# Designing a minibinder for 2-amino-4-hydroxy-6-hydroxymethyldihydropteridine diphosphokinase

The target is 2-amino-4-hydroxy-6-hydroxymethyldihydropteridine diphosphokinase from Gammaproteobacteria.

Target sequence: MTRAYIGIGSNIDKRFHIIKVLEELAQEFEQLQVSPVYQTAAEGFNGEDFYNLVVGLETALSPFEMYSRLREIEASHLRIRMSQNQFISRTLDLDQLMYADRIIAGQHVVLPSPDIVEYAFVLKPLFDIVPDLIHPGLNKSIAQLWQEFDKTELQLQRVELQAT

Starting binder sequence: SERERERRRRIAERLYERALRFLEERGASLMKFAVLEYYYQKYLRSPDSSPENFLRLLREAARNPRFRRIFRQILAYLQ

A model of the two together, with the target as the first chain:
Amino acid sequence: MTRAYIGIGSNIDKRFHIIKVLEELAQEFEQLQVSPVYQTAAEGFNGEDFYNLVVGLETALSPFEMYSRLREIEASHLRIRMSQNQFISRTLDLDQLMYADRIIAGQHVVLPSPDIVEYAFVLKPLFDIVPDLIHPGLNKSIAQLWQEFDKTELQLQRVELQAT
Amino acid sequence: SERERERRRRIAERLYERALRFLEERGASLMKFAVLEYYYQKYLRSPDSSPENFLRLLREAARNPRFRRIFRQILAYLQ
């Protein structure tokens, strides 16, 4: 079993899809650890805000098997059928952030994810659950990365998912 | 002319296909593909058929902080 960290985002029916995916992940993987949920103001491409969180979990899947599994879960959350090249409205975004101390620069799997140091909506929830975890590429703790993160344009708002 | 308009649309379509290939090569999440498709559909519905209008819409996507990095990379790749 190996410890992995997954970024979760949703912009449509987001409470429903986040609650559903947390239940699915808890059934499939062990020792699920759930961060606080954050809202990013007014940055949805279709006018919808995103909710973001991070989970930690134990997995027997390899990094490539995890990538494939996350894409399958995303697909099962797709709500809007494409018709005549109408846009697809995505309801769930799952990204592998870290897989133990592995460093992978593959075609489909890049670990640790560069998103960790680019986006507050990834870094802050990761900091909330594993501040002492070491980023193997940068050799810094998540807490140190958060301390160094440029917060001048920070627009995160913690939100509560009822009963979770 | 209509022939020039159609030529411009073909250039934009090739840009879109290159952007899709970039996302595929990076293993991007389905959300990134959905955002790209949203802006391409917005271009197709626009009366402005120029490839520059499609690039302008991609720059609009890049102004969104959530998608800024990937769309800046797409724009660089398309140059």

All structures and binding effects here are computed rather than measured, and may be mistaken.

## Helix 2 and the target surface around R90

The first variant is R26K+S29V+L30M+Y39H. In the starting binder, S29 hydrogen-bonds to target D93 and L30 rests against target E74 and R90, while R26 grazes target Q107 and H108, and Y39 grazes target F45. In predicted binding, the starting design has a large advantage and remains the current lead. The variant cannot be placed reliably on the target. Valine lacks serine's hydroxyl, so losing the bond to D93 is one possible cause.

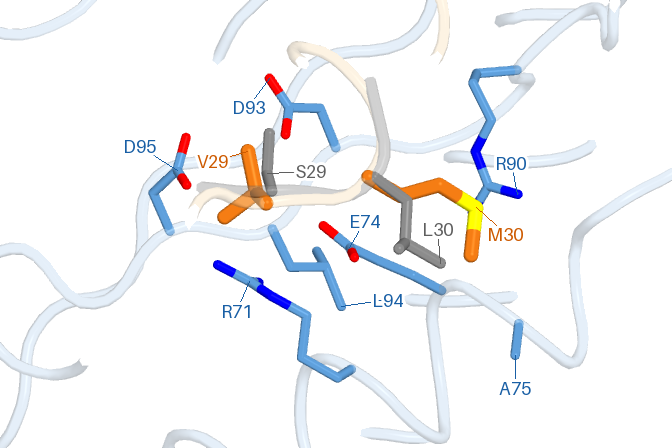
L30M and S29V laid onto the earlier pose near target E74, R90 and D93, with old side chains gray, new ones orange and target residues blue. Each close-up shows one of several predicted models, with close polar atoms joined by dashes; the text follows the consensus of the predictions, so the two can differ.

Next comes E25N+M31F+R68L. Binder M31 lies against target F50, R90 and D93, E25 brushes target Q107, and R68 has no consistent partner. The combination is expected to weaken binding and is dropped. Its position on the target is uncertain, leaving no contacts to explain the loss.

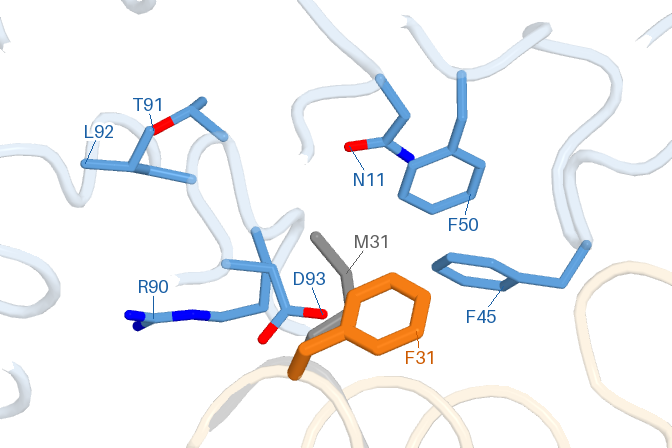
M31F laid onto the earlier pose, near target F50, R90 and D93.

E25R+M31F+N64S alters two of the same positions and replaces binder N64, which hydrogen-bonds to the backbone of target E43. Predicted recognition of the target is poorer than in the current lead, which stays. Again no dependable binding mode emerges, and M31F is the replacement these two variants share.

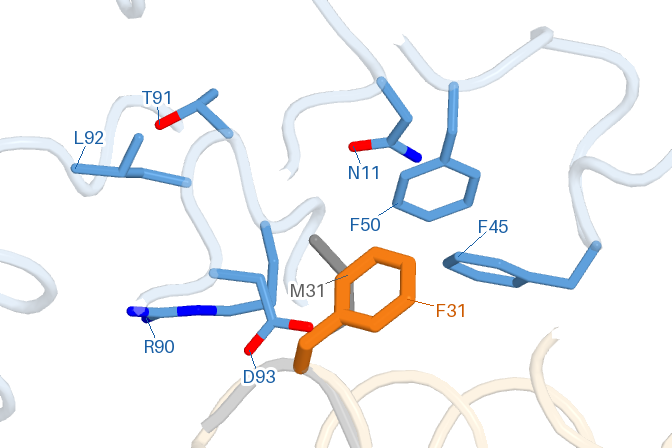
M31F from E25R+M31F+N64S, overlaid on the earlier pose beside target F45, F50 and R90.

M31F alone tests the site by target F50, R90 and D93. Given only this replacement, the binder is predicted to bind worse, so it is not kept. The modelled arrangement is again uncertain. A rigid ring may not fit where flexible methionine does, at least with the rest of the binder unchanged.

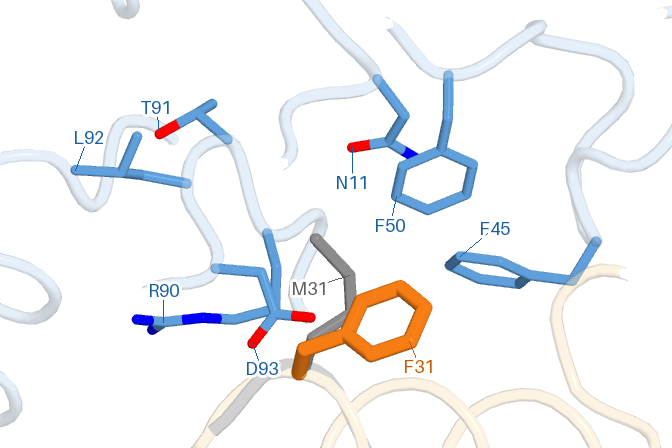
M31F alone, set on the earlier pose among target N11, F50, L92 and D93.

M31F+A34G+N64S+P65L adds changes at binder A34, which leans on target R90, at N64, bonded to target E43, and at P65, which skims target Y119. Here the predicted advantage goes to the variant by a wide margin, and it becomes the current lead.

Binder F31 keeps methionine's partners and also reaches target N11 and L92. S64 gives up the bond to E43, but L65 lies against that residue and bonds to it through the backbone. Binder R68 gains a salt bridge to target E118 as R69 loses one. Since M31F alone is unfavorable, the gain depends on its companions. Glycine may make room for the helix to settle, and removing proline may free the loop, but neither effect is isolated.

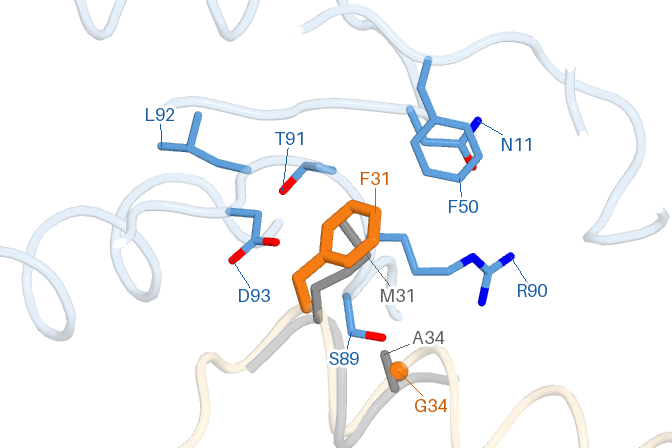
M31F and A34G beside target N11, F50, R90 and L92.

G34E puts an acidic side chain where the binder's glycine only skirts target S89 and R90. It is expected to weaken binding greatly and is discarded. E34 forms no salt bridge with R90, while binder F31 loses target N11 and L92, and binder F67 loses target F50. The added bulk probably keeps helix 2 from seating closely.

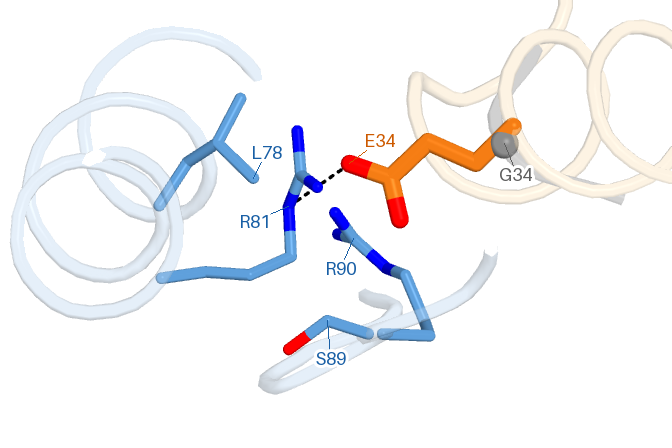
G34E near target L78, R81, S89 and R90.

## Helix 1, helix 4 and the flanks of the interface

Q73E changes a residue in the binder's helix 4 that has no lasting contact with the target. Modelled recognition improves over the current lead, and the replacement is carried forward. E73 has no regular partner either. Elsewhere, binder F31 adds target T91, and the backbone bond to target H108 passes from binder E25 to E24. These shifts do not clearly explain the gain.

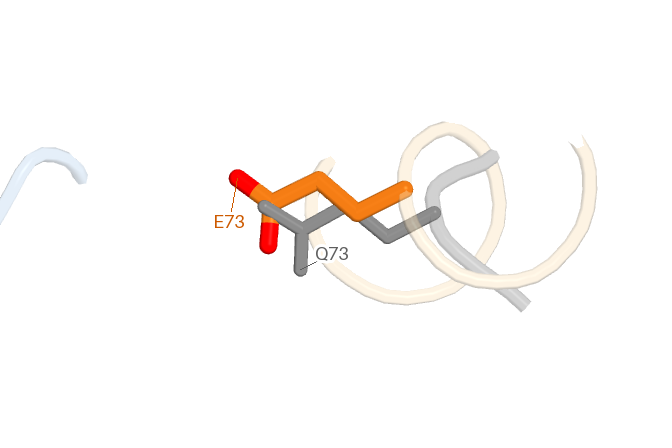
Q73E, with no target residue close enough to be drawn.

In E25R+R26I+F33L, the outgoing binder E25 lightly contacts target Q107 and H108, R26 brushes H108, and F33 makes no persistent contact. With these replacements the binder is predicted to bind better, and the variant takes over as the current lead. R25 lies along Q107 and forms a main-chain hydrogen bond with H108, while binder L30 gains target R71. I26 and L33 contribute little direct contact. Arginine's long side chain may help hold the end of helix 1 against this target loop, though the three replacements share the credit.

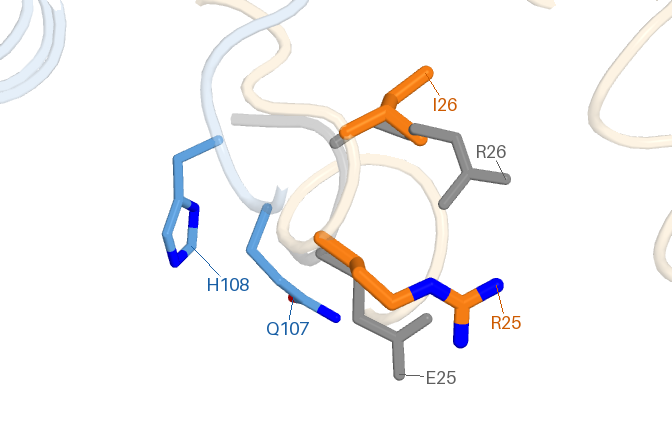
E25R and R26I next to target Q107 and H108.

## The binder's loops and the target's F45 and F50

G34A+S64H+L65P restores two starting residues and introduces a histidine. In the current lead, G34 just reaches target R90, S64 just reaches target E43, and L65 bonds to E43 through the backbone. The comparison of predicted binding favors the current lead, which is retained. A34 meets R90 and H64 bonds to the E43 backbone, but P65 loses its predecessor's bond, as might be expected of a residue with no backbone NH. Binder L30 and E37 lose their bonds to R90, and F31 loses target T91. Even a methyl group at position 34 may shift helix 2, although the loop replacements could also be responsible.

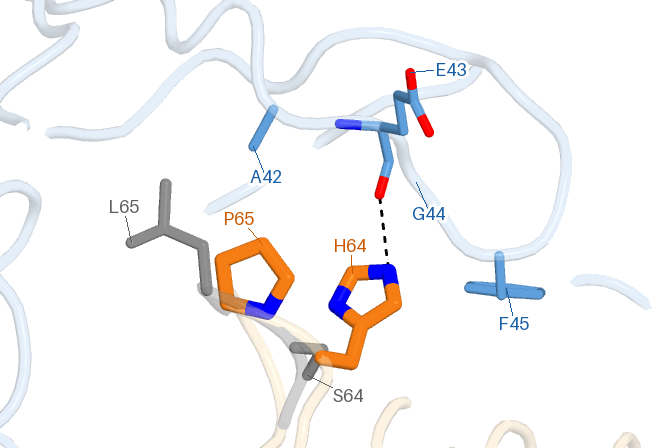
L65P and S64H beside target A42, E43, G44 and F45.

I26M+A28F+E37R+R66E reverses two charges. Binder E37 forms a salt bridge with target R90. Binder R66 hydrogen-bonds to target T40, N52 and Y119 and lies against target F50 and F121. I26 grazes target H108 and V110, and A28 grazes target R71. The variant is expected to bind far more weakly and is set aside. No reliable complex is obtained. Plausibly, R37 repels R90, and glutamate at position 66 lacks arginine's reach and hydrogen-bond donors.

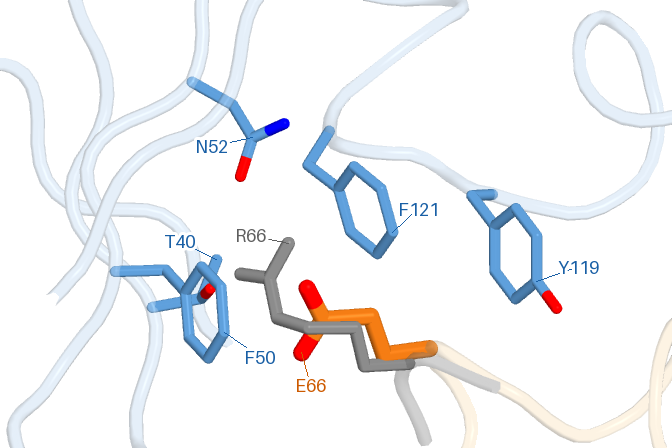
R66E laid onto the earlier pose, near target T40, F50, N52, Y119 and F121.

Y39L replaces a binder tyrosine that has no stable target contact in the current lead. Recognition is predicted to be poorer, so tyrosine stays. L39 also finds no partner, yet binder F31 loses target F45 and binder L30 loses target R71. The effect appears indirect, perhaps through the way tyrosine supports helix 2.

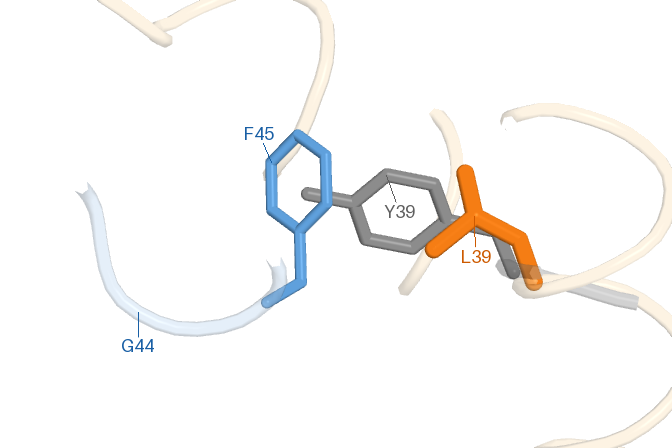
Y39L near target G44 and F45.

G27T+S29Q+E37D alters three bonded positions of the binder. G27 makes a backbone hydrogen bond with target R71, S29 bonds to target D93, and E37 pairs with target R90. With this set the binder is predicted to bind much worse, and the current lead stands. Q29 bonds to target E74, D93, L94 and D95, but T27 loses the R71 bond and the shorter D37 loses the salt bridge. Binder R25 also stops resting on target Q107. The new hydrogen bonds apparently cannot offset these losses, and branched threonine may strain a loop shaped around glycine.

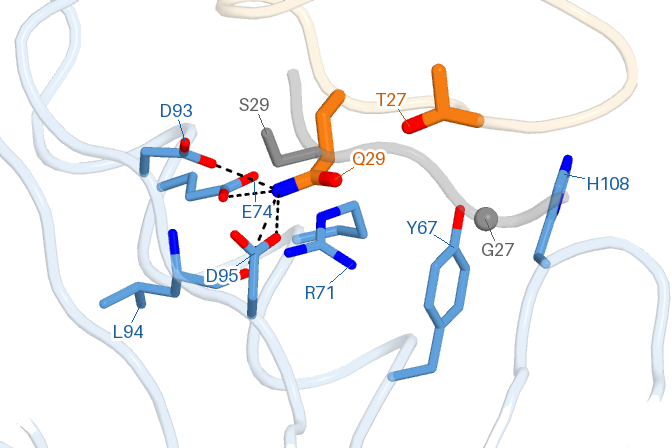
S29Q and G27T among target Y67, R71, E74, D93 and D95.

## The aromatic contacts and the target's acidic residues

L30Q+R66L+R69V removes a leucine and two arginines from the binder. L30 sits against target R71, E74 and A75, and R66 bonds to target T40 and N52. R69 contacts target P114 and E118 and forms a salt bridge with target D115. The current lead has a large advantage in computed binding and is kept. The variant finds no convincing placement. Leucine and valine cannot supply the arginines' polar bonds, and glutamine may suit the L30 site poorly, but their separate costs are unknown.

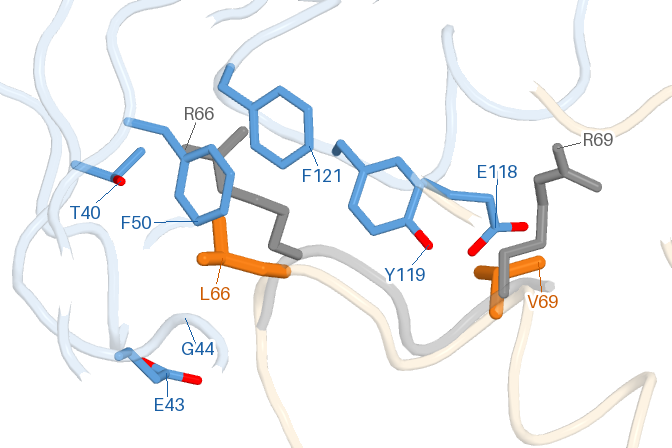
R66L and R69V near target T40, F50, E118, Y119 and F121.

In K32Y+Y38F+Y39F, the residues replaced are binder K32, salt-bridged to target D93 and D95, Y38, which rests on target F45, and Y39, which has no regular partner. The set is expected to weaken binding sharply and is not adopted. The modelled complex is too uncertain to inspect. Removing the positive charge beside two aspartates is the likeliest cause, though the lost tyrosine hydroxyls may matter too.

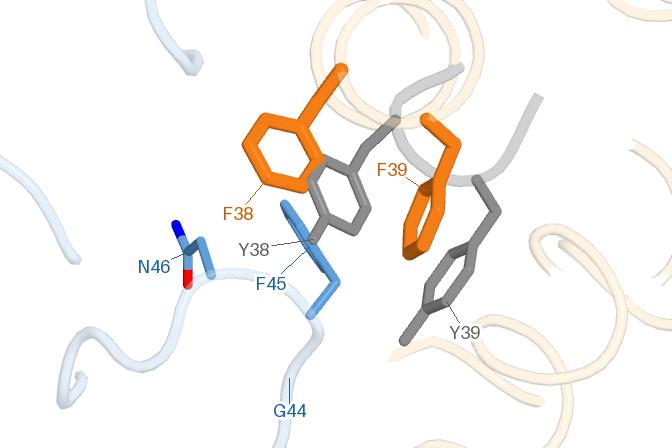
Y38F and Y39F near target G44, F45 and N46.

F31L+Y38E+L65F+R72Y acts across the interface. Binder F31 nestles among target N11, F45, F50 and R90 through D93. Y38 contacts target F45, L65 bonds to target E43, and R72 pairs with target E118. Predicted recognition is far poorer than in the current lead, so none of these replacements is retained. L31 keeps only F50, R90 and D93. E38 trades F45 for a hydrogen bond to target N46, F65 touches target E43 and F121 but lacks the backbone bond, and Y72 loses the salt bridge. Reduced aromatic packing and the missing charge probably both contribute.

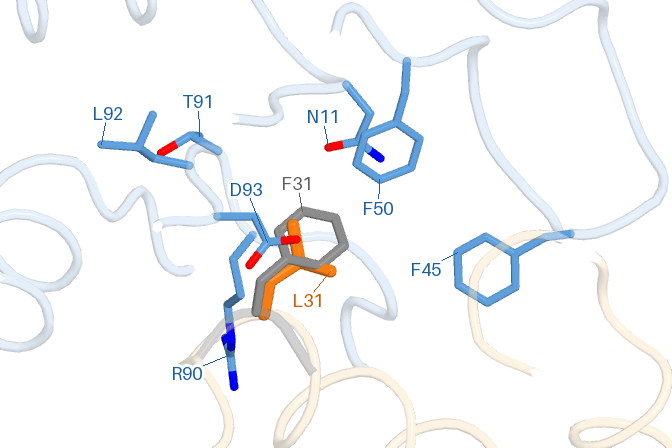
F31L among target N11, F45, F50, R90 and L92.

E24D+G27A+F67Q+R69K changes binder E24 and G27, which make backbone bonds with target H108 and R71, respectively. It also replaces F67, which lies against target F45 and F50, and R69, the partner of target D115. So altered, the binder is expected to bind far worse, and the current lead is unchanged. No trustworthy orientation is found. Polar glutamine seems a poor match for two phenylalanine rings, and the loss of G27 may add to the cost.

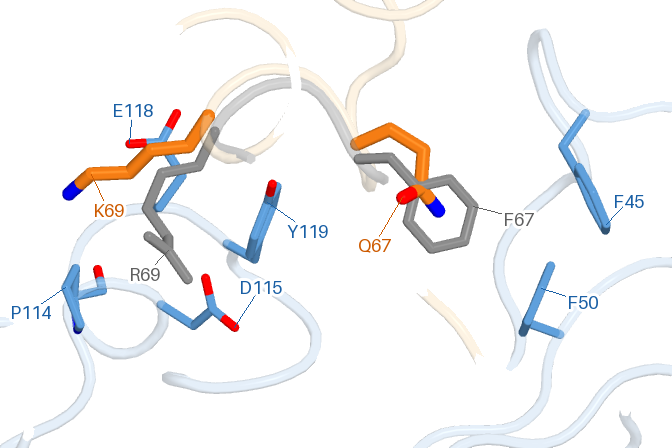
R69K and F67Q laid onto the earlier pose, near target F45, F50, D115 and E118.

I26Y+K32R+L65N+R68A replaces binder I26, at the edge of target H108 and V110, K32, paired with target D93 and D95, and L65, bonded to target E43. The outgoing R68 contacts target E118 and Y119 and forms a salt bridge with E118. Predicted binding strongly favors the current lead, and the variant is dropped. R32 keeps both salt bridges and adds target D115, N65 bonds to the backbone of target G44, and Y26 makes only glancing contacts. A68, however, retains just a slight touch on Y119. Losing the arginine probably outweighs the added salt bridge, although that replacement is not tested alone.

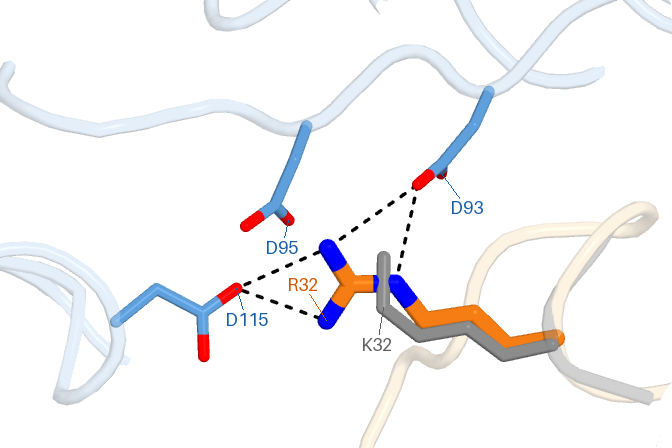
K32R beside target D93, D95 and D115.

## What the target wants from a binder

The best design overall carries E25R+R26I+M31F+F33L+A34G+N64S+P65L+Q73E. It has a confidently modelled interface and is predicted to bind far better than the starting design.

Final binder sequence: SERERERRRRIAERLYERALRFLERIGASLFKLGVLEYYYQKYLRSPDSSPENFLRLLREAARSLRFRRIFREILAYLQ

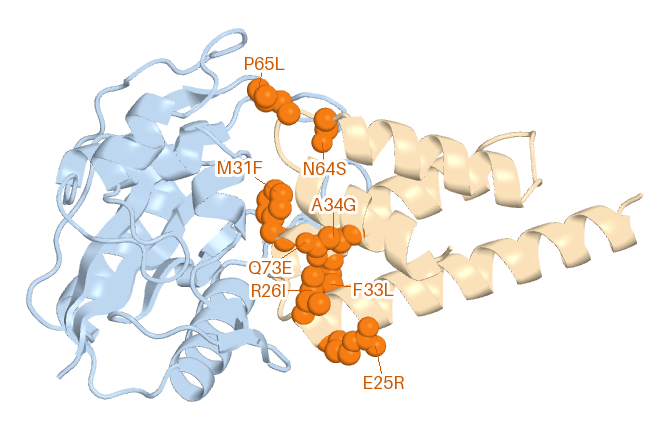
The whole final complex, with the target pale blue, the binder pale orange and side chains that differ from the start shown as orange spheres.

The predictions favor an aromatic center, with binder F31, Y38 and F67 against target F45, and F31 and F67 also meeting target F50. Phenylalanine at position 31 is favored only in company, here with G34 and the S64 and L65 loop. Nearby, binder L30 supplies a nonpolar contact with target R71, E74 and A75.

Around this center, the predictions favor complementary charges and hydrogen bonds. Binder position 32 suits a basic side chain facing target D93 and D95, and position 37 a glutamate long enough to reach target R90. Arginines at 68, 69 and 72 serve target D115 and E118, while R66 reaches target T40, N52 and F121. Binder R25, G27 and S29 hold the other flank at target H108, R71 and D93. Much of this evidence comes from combined replacements, so individual contributions remain uncertain.

The predictions disfavor bulk at binder position 34, most clearly glutamate, along with combinations that replace G27, restore proline at 65, remove the interface arginines or put polar residues against target F45 and F50. They also favor keeping Y39 and E73, even though neither makes a lasting contact with the target.